The starting design is an antibody Fv set against a STAS/SEC14 domain-containing protein from Spongiibacter, possibly a single domain of it.

Target sequence: MNYRPHGEHKLHCDDDIITAELLGTWNAEAAEHYGRDLRAHIRRLNGRPWARIIDLRSYELHTPEVIEMGKQFAAWAADNGCAFHCYIYSNALQRDTVKAMFEDISQARDEATTMEEAVEKCRRALARAAKASGDLQRR

Starting design: VH: QVQLQQSGAELVRPGASVTLSCKASGYSLNKLSIHWVKQTPVHGLEWIGTILPFFNDTAYNQKFKGKAILTAGKSSSTAYMELRSLTSEDSAVYYCTGRRDHLSYWGQGTLVTVSA VL: DVVMTQTPLSLPVSLGDQASISCRSSQSLAKYILYGQYHWYLQKPGQSPNLLIYKVSNRASGVPDRFSGSGSGTDFTLKISRVEAEDLGVYFCSQALVERYTFGGGTKLEIK

Predicted structure:
Amino acid sequence: MNYRPHGEHKLHCDDDIITAELLGTWNAEAAEHYGRDLRAHIRRLNGRPWARIIDLRSYELHTPEVIEMGKQFAAWAADNGCAFHCYIYSNALQRDTVKAMFEDISQARDEATTMEEAVEKCRRALARAAKASGDLQRR
Amino acid sequence: QVQLQQSGAELVRPGASVTLSCKASGYSLNKLSIHWVKQTPVHGLEWIGTILPFFNDTAYNQKFKGKAILTAGKSSSTAYMELRSLTSEDSAVYYCTGRRDHLSYWGQGTLVTVSA
Amino acid sequence: DVVMTQTPLSLPVSLGDQASISCRSSQSLAKYILYGQYHWYLQKPGQSPNLLIYKVSNRASGVPDRFSGSGSGTDFTLKISRVEAEDLGVYFCSQALVERYTFGGGTKLEIK
């Protein structure tokens, strides 16, 4: 196989939950491409609260820029309707990537070992966000 | 705290292009969403587009696609807007505004005058 | 695209009057209130717009309590309980949907 080593992503949208499978070793260009695709889906939500699942089980390594971009994306997401982040990983390196991205950021997040667990956590978070919006509406 | 300093007034001829700048201080440009807004007496405030420097990505109002090009220089902490193929309808005050959390910060505006 | 329709276009007042400015959005903004999607700005003569009210009803830092914002669904209102000379200028409502702004047409508050 002669493909260049390059990070890839697969996005799946189930209404207001966006699932991203992140694969391989990542550089800034991969993170930029992922960010553009993700924002396109978020724009279609038209401002509805949303949650994301990030499946890191096929994720390998990254350049230092990728961590910084992840931090900045998390901050952007909080300002743009993201109610919850949930990460799936299978090894310590993947877990350390999550820790690095959220080191200085207080946003609602959790970790999961299965997709089913991640979806359940996202549904709870979205239900809380919808209730809070409904309460402000009645004012 | 966050300051957005815009470049000075421009007097330009029809058909030319001009590049306006917006320098951020007191906060990293890469942590801001930068929006450009046109103001005229007839149309009030019109959103032109947004640049997200941390993703090297842009979004445009369809009315301004092809007219405006948004870029950012990471090392200079400066956002740029190029206005192309200028006509008298492009004469306006142009603002940059930066978003941090739920607050907005505005530059002082740049007057562009397109005159033969 | 969300359209913001602002009324009146011009509001002449005497000092000390109450003033009320209305904005109507073409779509409900209820889902967006938690994310700071709806704002009021004041542009004083010769200045850039400045944030006045954010998230429908919250006064920005340094904004006097004579300013209040309210609204729900598609209808939003800015009220000034007692107009002062420093309140002159053009008021804009706005909303932002995932990095896309829409502005009302503006209301010029002027002393008569």

All structures and binding outcomes here come from computation, and none has been tested at the bench. Binder residues carry H: (heavy) or L: (light), target residues have no prefix, and numbering is sequential along each chain.

CDR-H2 lies against the target's helices, with H:Leu52, H:Phe54 and H:Phe55 covering Arg39, Gln72, Phe73 and Trp76, and H:Asp57 forming a salt bridge to Arg39. CDR-L3 also reaches Trp76, while CDR-L1 spans the loops at Gly47 and Gly81 and the helix bearing Leu136. Each step modifies the baseline, the best design so far.

Q: What happens with H:D57N, L:K31R and L:L34I?

A: The set is predicted to be deleterious. Uncharged H:Asn57 trades the Arg39 salt bridge for a hydrogen bond, and L:Arg31 gains a backbone hydrogen bond to Ser133 but sits near the like-charged Arg48. L:Ile34 moves from Ala132 to Pro49 and Ala129. Poorer charge matching is a plausible cause.

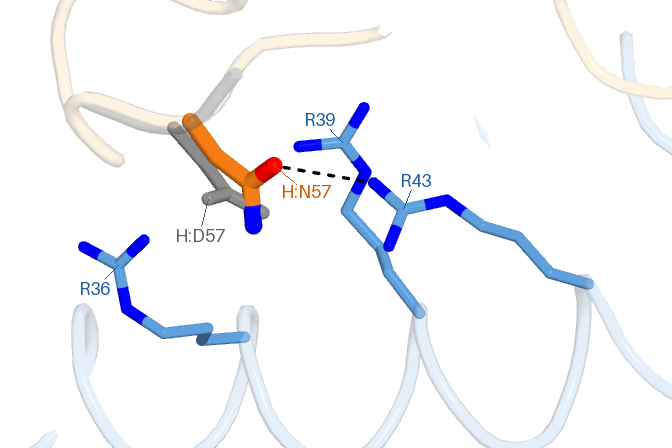
H:D57N (old side chain gray, new orange) beside the target's Arg36, Arg39 and Arg43 (blue). These views use one predicted model apiece and draw its polar contacts as dashes; the text goes by what most predictions agree on, which may be fewer bonds.

Q: How do H:N30D, H:D57T and L:S28Q fare?

A: They are predicted to be strongly deleterious, and the binder cannot be placed reliably. H:Asn30 and L:Ser28 only grazed the target, so losing the acid that paired with Arg39 is the likeliest explanation, though it is not tested alone.

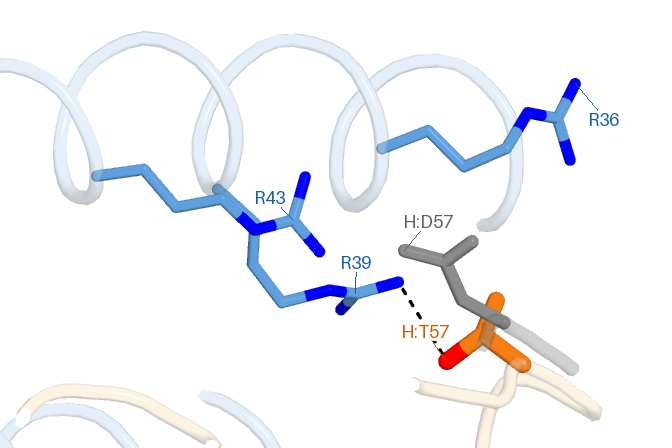
H:D57T with Arg36, Arg39 and Arg43.

Q: What about L:S28L, L:Y35N and L:E99L?

A: A strongly deleterious effect is predicted, with no dependable pose. Asparagine lacks the ring that L:Tyr35 laid on Pro49 and Gly81, and leucine cannot make the hydrogen bond from L:Glu99 to Trp76. Either loss could matter more than the change at peripheral L:Ser28.

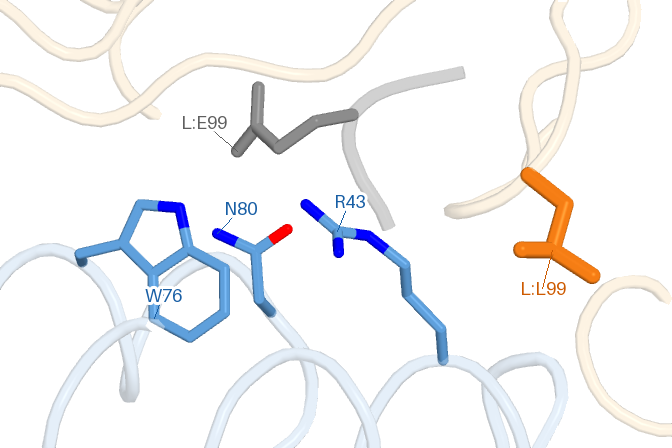
L:E99L, overlaid on the earlier pose, with Arg43, Trp76 and Asn80.

Q: What follows from H:N56D and H:R99G?

A: This pair is predicted to be deleterious. Both original residues had only glancing contacts, but the effects spread: H:Leu52 leaves Arg39 and Trp76, and H:Asp101 loses its backbone hydrogen bond to Asp79, although H:Arg100 gains a salt bridge there. Glycine may loosen CDR-H3.

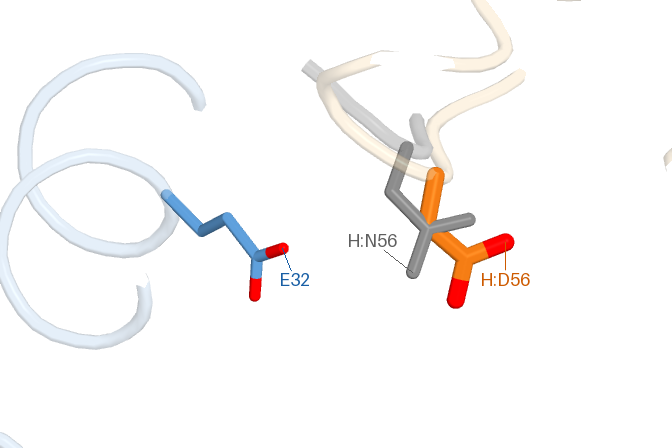
H:N56D with Glu32.

Q: How does the design respond to H:S33R, H:F55Y and L:A30P?

A: The prediction is strongly deleterious, and the pose becomes uncertain. Arginine adds bulk where H:Ser33 brushed Trp76, tyrosine adds a hydroxyl to the ring against Gly35, Arg39 and Phe73, and proline constrains the backbone beside Gln137. This step cannot separate those effects.

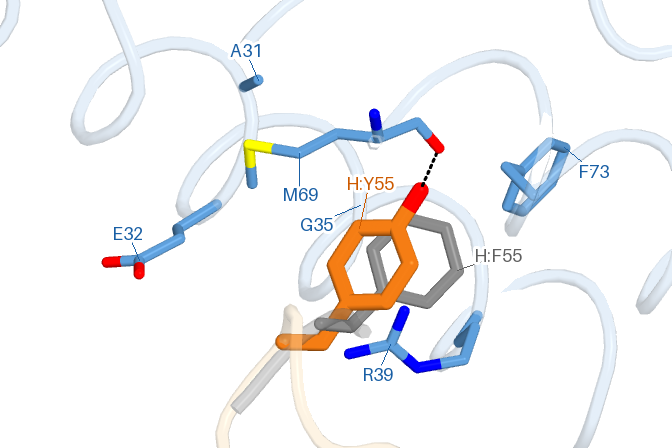
H:F55Y with target residues including Gly35, Arg39 and Phe73.

Q: What do H:F54L and L:I33V do?

A: They are predicted to be beneficial, and both enter the baseline. H:Phe54 rested on Gln72 and Trp76, whereas H:Leu54 meets Glu68 and Met69 and makes a backbone hydrogen bond to Gln72. L:Val33 lies on Pro49 and Gly81 instead of Leu136. Smaller side chains may let the binder settle differently.

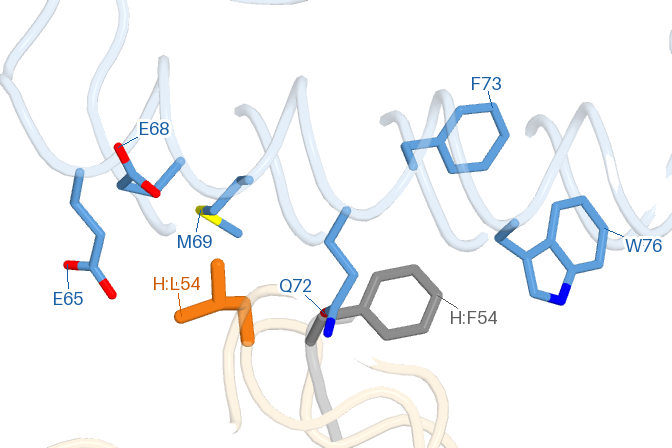
H:F54L with Glu68, Met69, Gln72, Trp76 and their neighbors.

Q: What comes of H:K31L, H:R100Y and H:D101Y?

A: Together they are predicted to be strongly beneficial, and all are carried forward. H:Lys31 and H:Arg100 give up salt bridges to Asp104. H:Leu31 now leans on Glu68, and H:Tyr100 covers Ala75 while hydrogen bonding to Asp104. H:Tyr101 replaces an acid close to Asp79, packs against Ala78 and Ile105, and hydrogen bonds to the Ser106 backbone. H:Asp57 also gains a salt bridge to Arg43.

Tyrosine plausibly suits this patch because its ring covers nonpolar surface while its hydroxyl serves polar neighbors. Relief of repulsion may help too, but the credit belongs to the set.

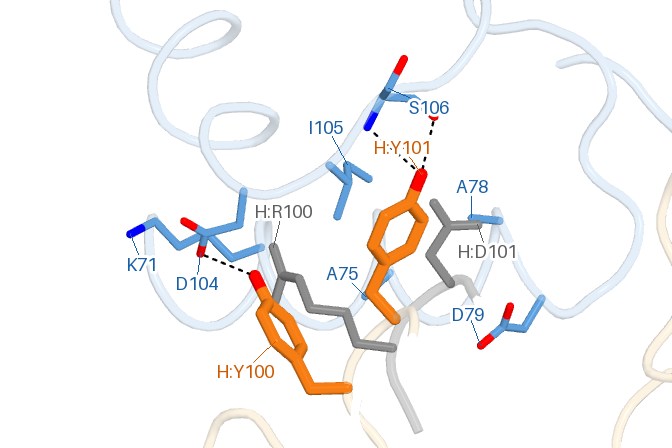
H:R100Y and H:D101Y with target residues including Ala75, Ala78, Asp79, Asp104, Ile105 and Ser106.

Q: What is the effect of H:L32N, H:L52F and H:Y101D?

A: It is predicted to be strongly deleterious. The pose shifts, H:Asp101 faces the like-charged Asp79 again, and the tyrosine's contacts vanish. H:Phe52 keeps Arg39 but loses Trp76, while H:Asn32 skims Gln72 as leucine did. Both heavy-chain contact losses could contribute.

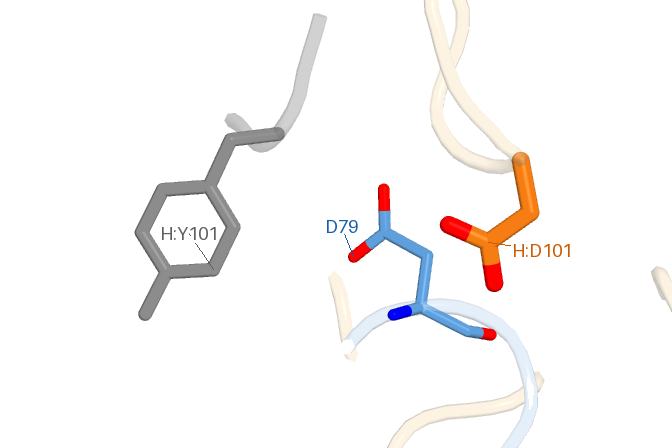
H:Y101D with Asp79, the old binder overlaid on the new pose.

Q: What does L:Q37N do alone?

A: This swap is predicted to be neutral, so the baseline stands. The shorter amide still touches Asp79 and hydrogen bonds to its backbone, suggesting that either length serves.

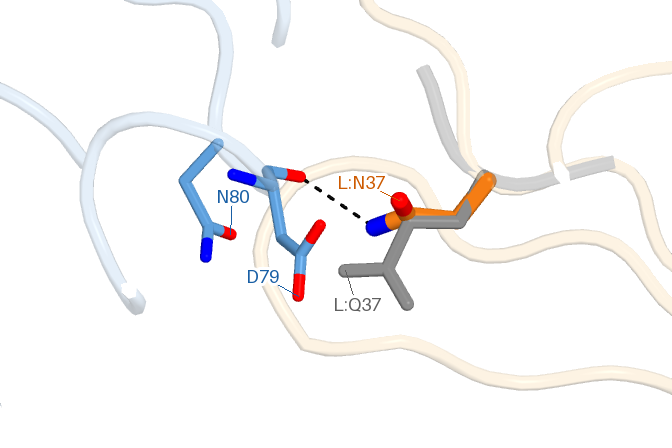
L:Q37N with Asp79 and Asn80.

Q: And H:F55Y together with L:Q37N?

A: Again the predicted effect is neutral, and neither is kept. H:Tyr55 retains most of phenylalanine's packing and gains a hydrogen bond to the Met69 backbone, but loses one to Arg36. L:Asn37 keeps its hydrogen bond, while L:Tyr35 loses some contacts. Tyrosine thus seems tolerated at H:55, which points to its companion swaps in the earlier set, although the baseline has since changed.

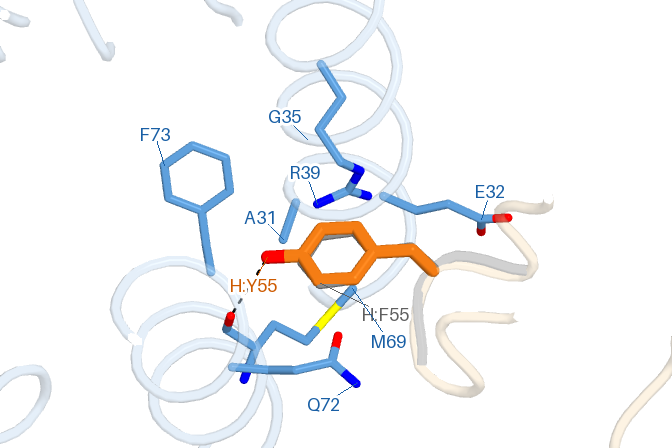
H:F55Y with target residues including Glu32, Gly35, Arg39, Met69 and Gln72.

Q: Where do H:P53Q and H:Y101V lead?

A: The outcome is predicted to be strongly deleterious. H:Val101 only brushes Asp79, abandoning Ala78, Ile105 and Ser106, and the pose shifts, taking H:Tyr100 off Ala75. Merely avoiding an acid may not be enough here. However, H:Pro53 could be shaping its loop, even though neither it nor glutamine steadily touches the target.

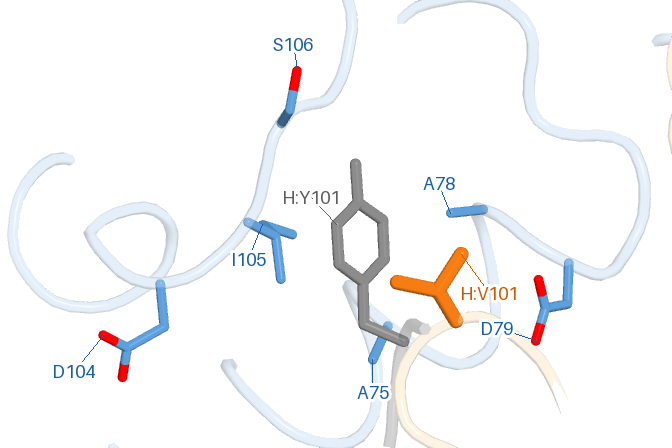
H:Y101V with target residues including Ala78, Asp79, Ile105 and Ser106.

Q: How do H:D57T, H:Y101M and L:A30Q turn out?

A: Strongly deleterious is the prediction, with no trustworthy placement. Threonine cannot form the salt bridges to Arg39 and Arg43, methionine lacks tyrosine's ring and hydroxyl, and glutamine adds bulk beside Gln137. Their individual costs are unknown.

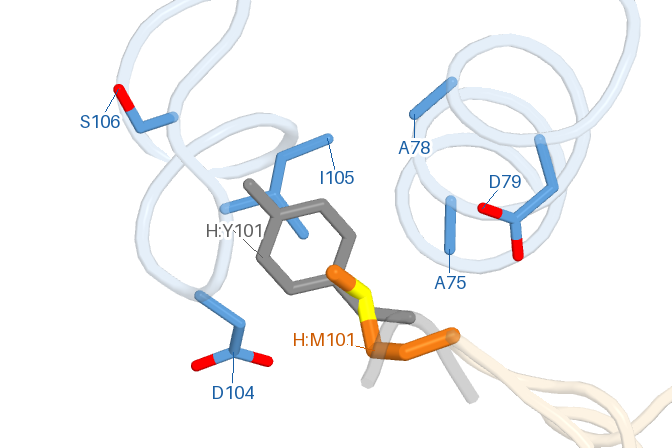
H:Y101M, overlaid on the earlier pose, with target residues including Ala78, Ile105 and Ser106.

Q: What does H:L54A do alone?

A: It is predicted to be beneficial and joins the baseline. Leucine packed against Glu68 and Met69, whereas alanine hardly reaches Met69. H:Asn30 gains a hydrogen bond to Glu68, though L:Tyr35 loses a backbone one to Gly81. Removing bulk may give neighboring residues better access, consistent with the earlier move from phenylalanine to leucine.

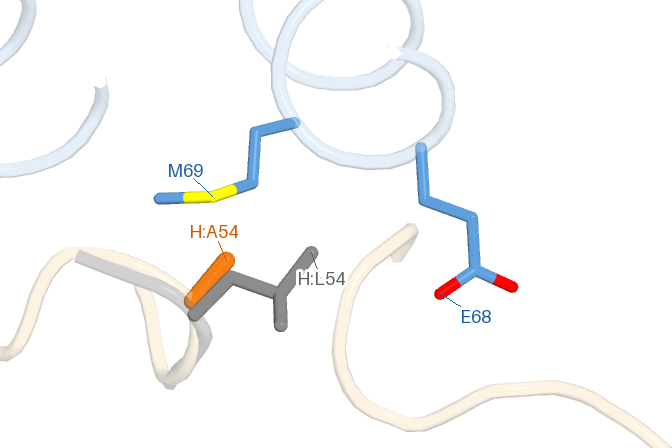
H:L54A with Glu68 and Met69.

Q: What results from H:N30Q, H:Y100H and L:Y35W?

A: These swaps are predicted to be deleterious. H:Gln30 touches Glu68 without the hydrogen bond, H:His100 keeps Ala75 but loses Lys71 and Asp104, and L:Trp35 keeps Pro49 and Gly81 but loses Cys82 and Ala83. New heavy-chain contacts with Gln72 and Arg39 apparently do not compensate.

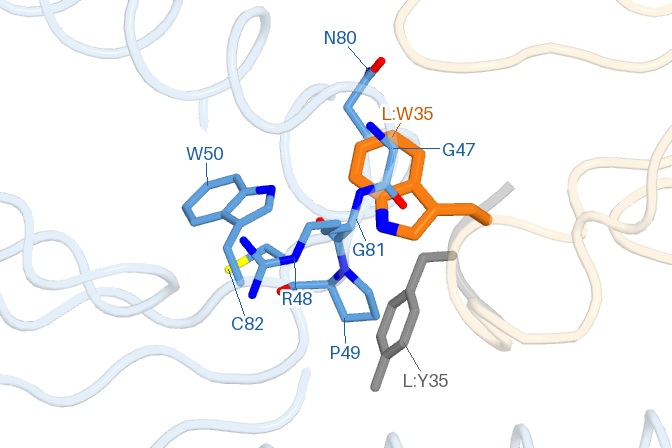
L:Y35W with target residues including Pro49, Gly81 and Cys82.

The best design overall carries H:K31L, H:F54A, H:R100Y, H:D101Y and L:I33V. It is predicted to bind much better than the start, with a confidently modelled interface.

Final design: VH: QVQLQQSGAELVRPGASVTLSCKASGYSLNLLSIHWVKQTPVHGLEWIGTILPAFNDTAYNQKFKGKAILTAGKSSSTAYMELRSLTSEDSAVYYCTGRYYHLSYWGQGTLVTVSA VL: DVVMTQTPLSLPVSLGDQASISCRSSQSLAKYVLYGQYHWYLQKPGQSPNLLIYKVSNRASGVPDRFSGSGSGTDFTLKISRVEAEDLGVYFCSQALVERYTFGGGTKLEIK

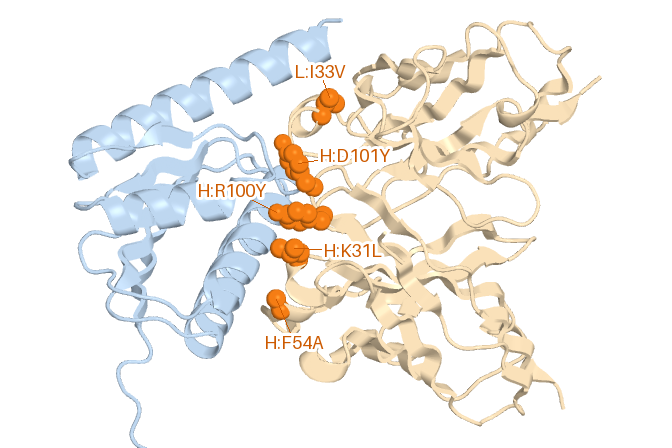
The final complex, with the target pale blue, the binder pale orange and side chains that differ from the start as orange spheres.

For this target, the predictions favor tyrosines at H:100 and H:101, covering Ala75, Ala78 and Ile105 and hydrogen bonding to Asp104 and Ser106. They favor an acid at H:57 facing the arginine-rich helix, with L:Glu99 engaging Arg43 and Trp76. Nonpolar packing comes from H:Leu31 on Glu68 and Lys71, H:Leu52 on Arg39 and Trp76, and phenylalanine or tyrosine at H:55. A small residue is preferred at H:54, with H:Asn30 nearby bonding to Glu68. On the light chain, L:Tyr35 covers Pro49 and the Gly81 loop, and either amide suits L:37.

The predictions argue against acid at H:101 near Asp79, bulk at H:54, and giving up H:Asp57 or the contacting tyrosines. Most of these preferences rest on grouped swaps, and only the gain from alanine at H:54 and the tolerance at L:37 are shown by a swap made alone.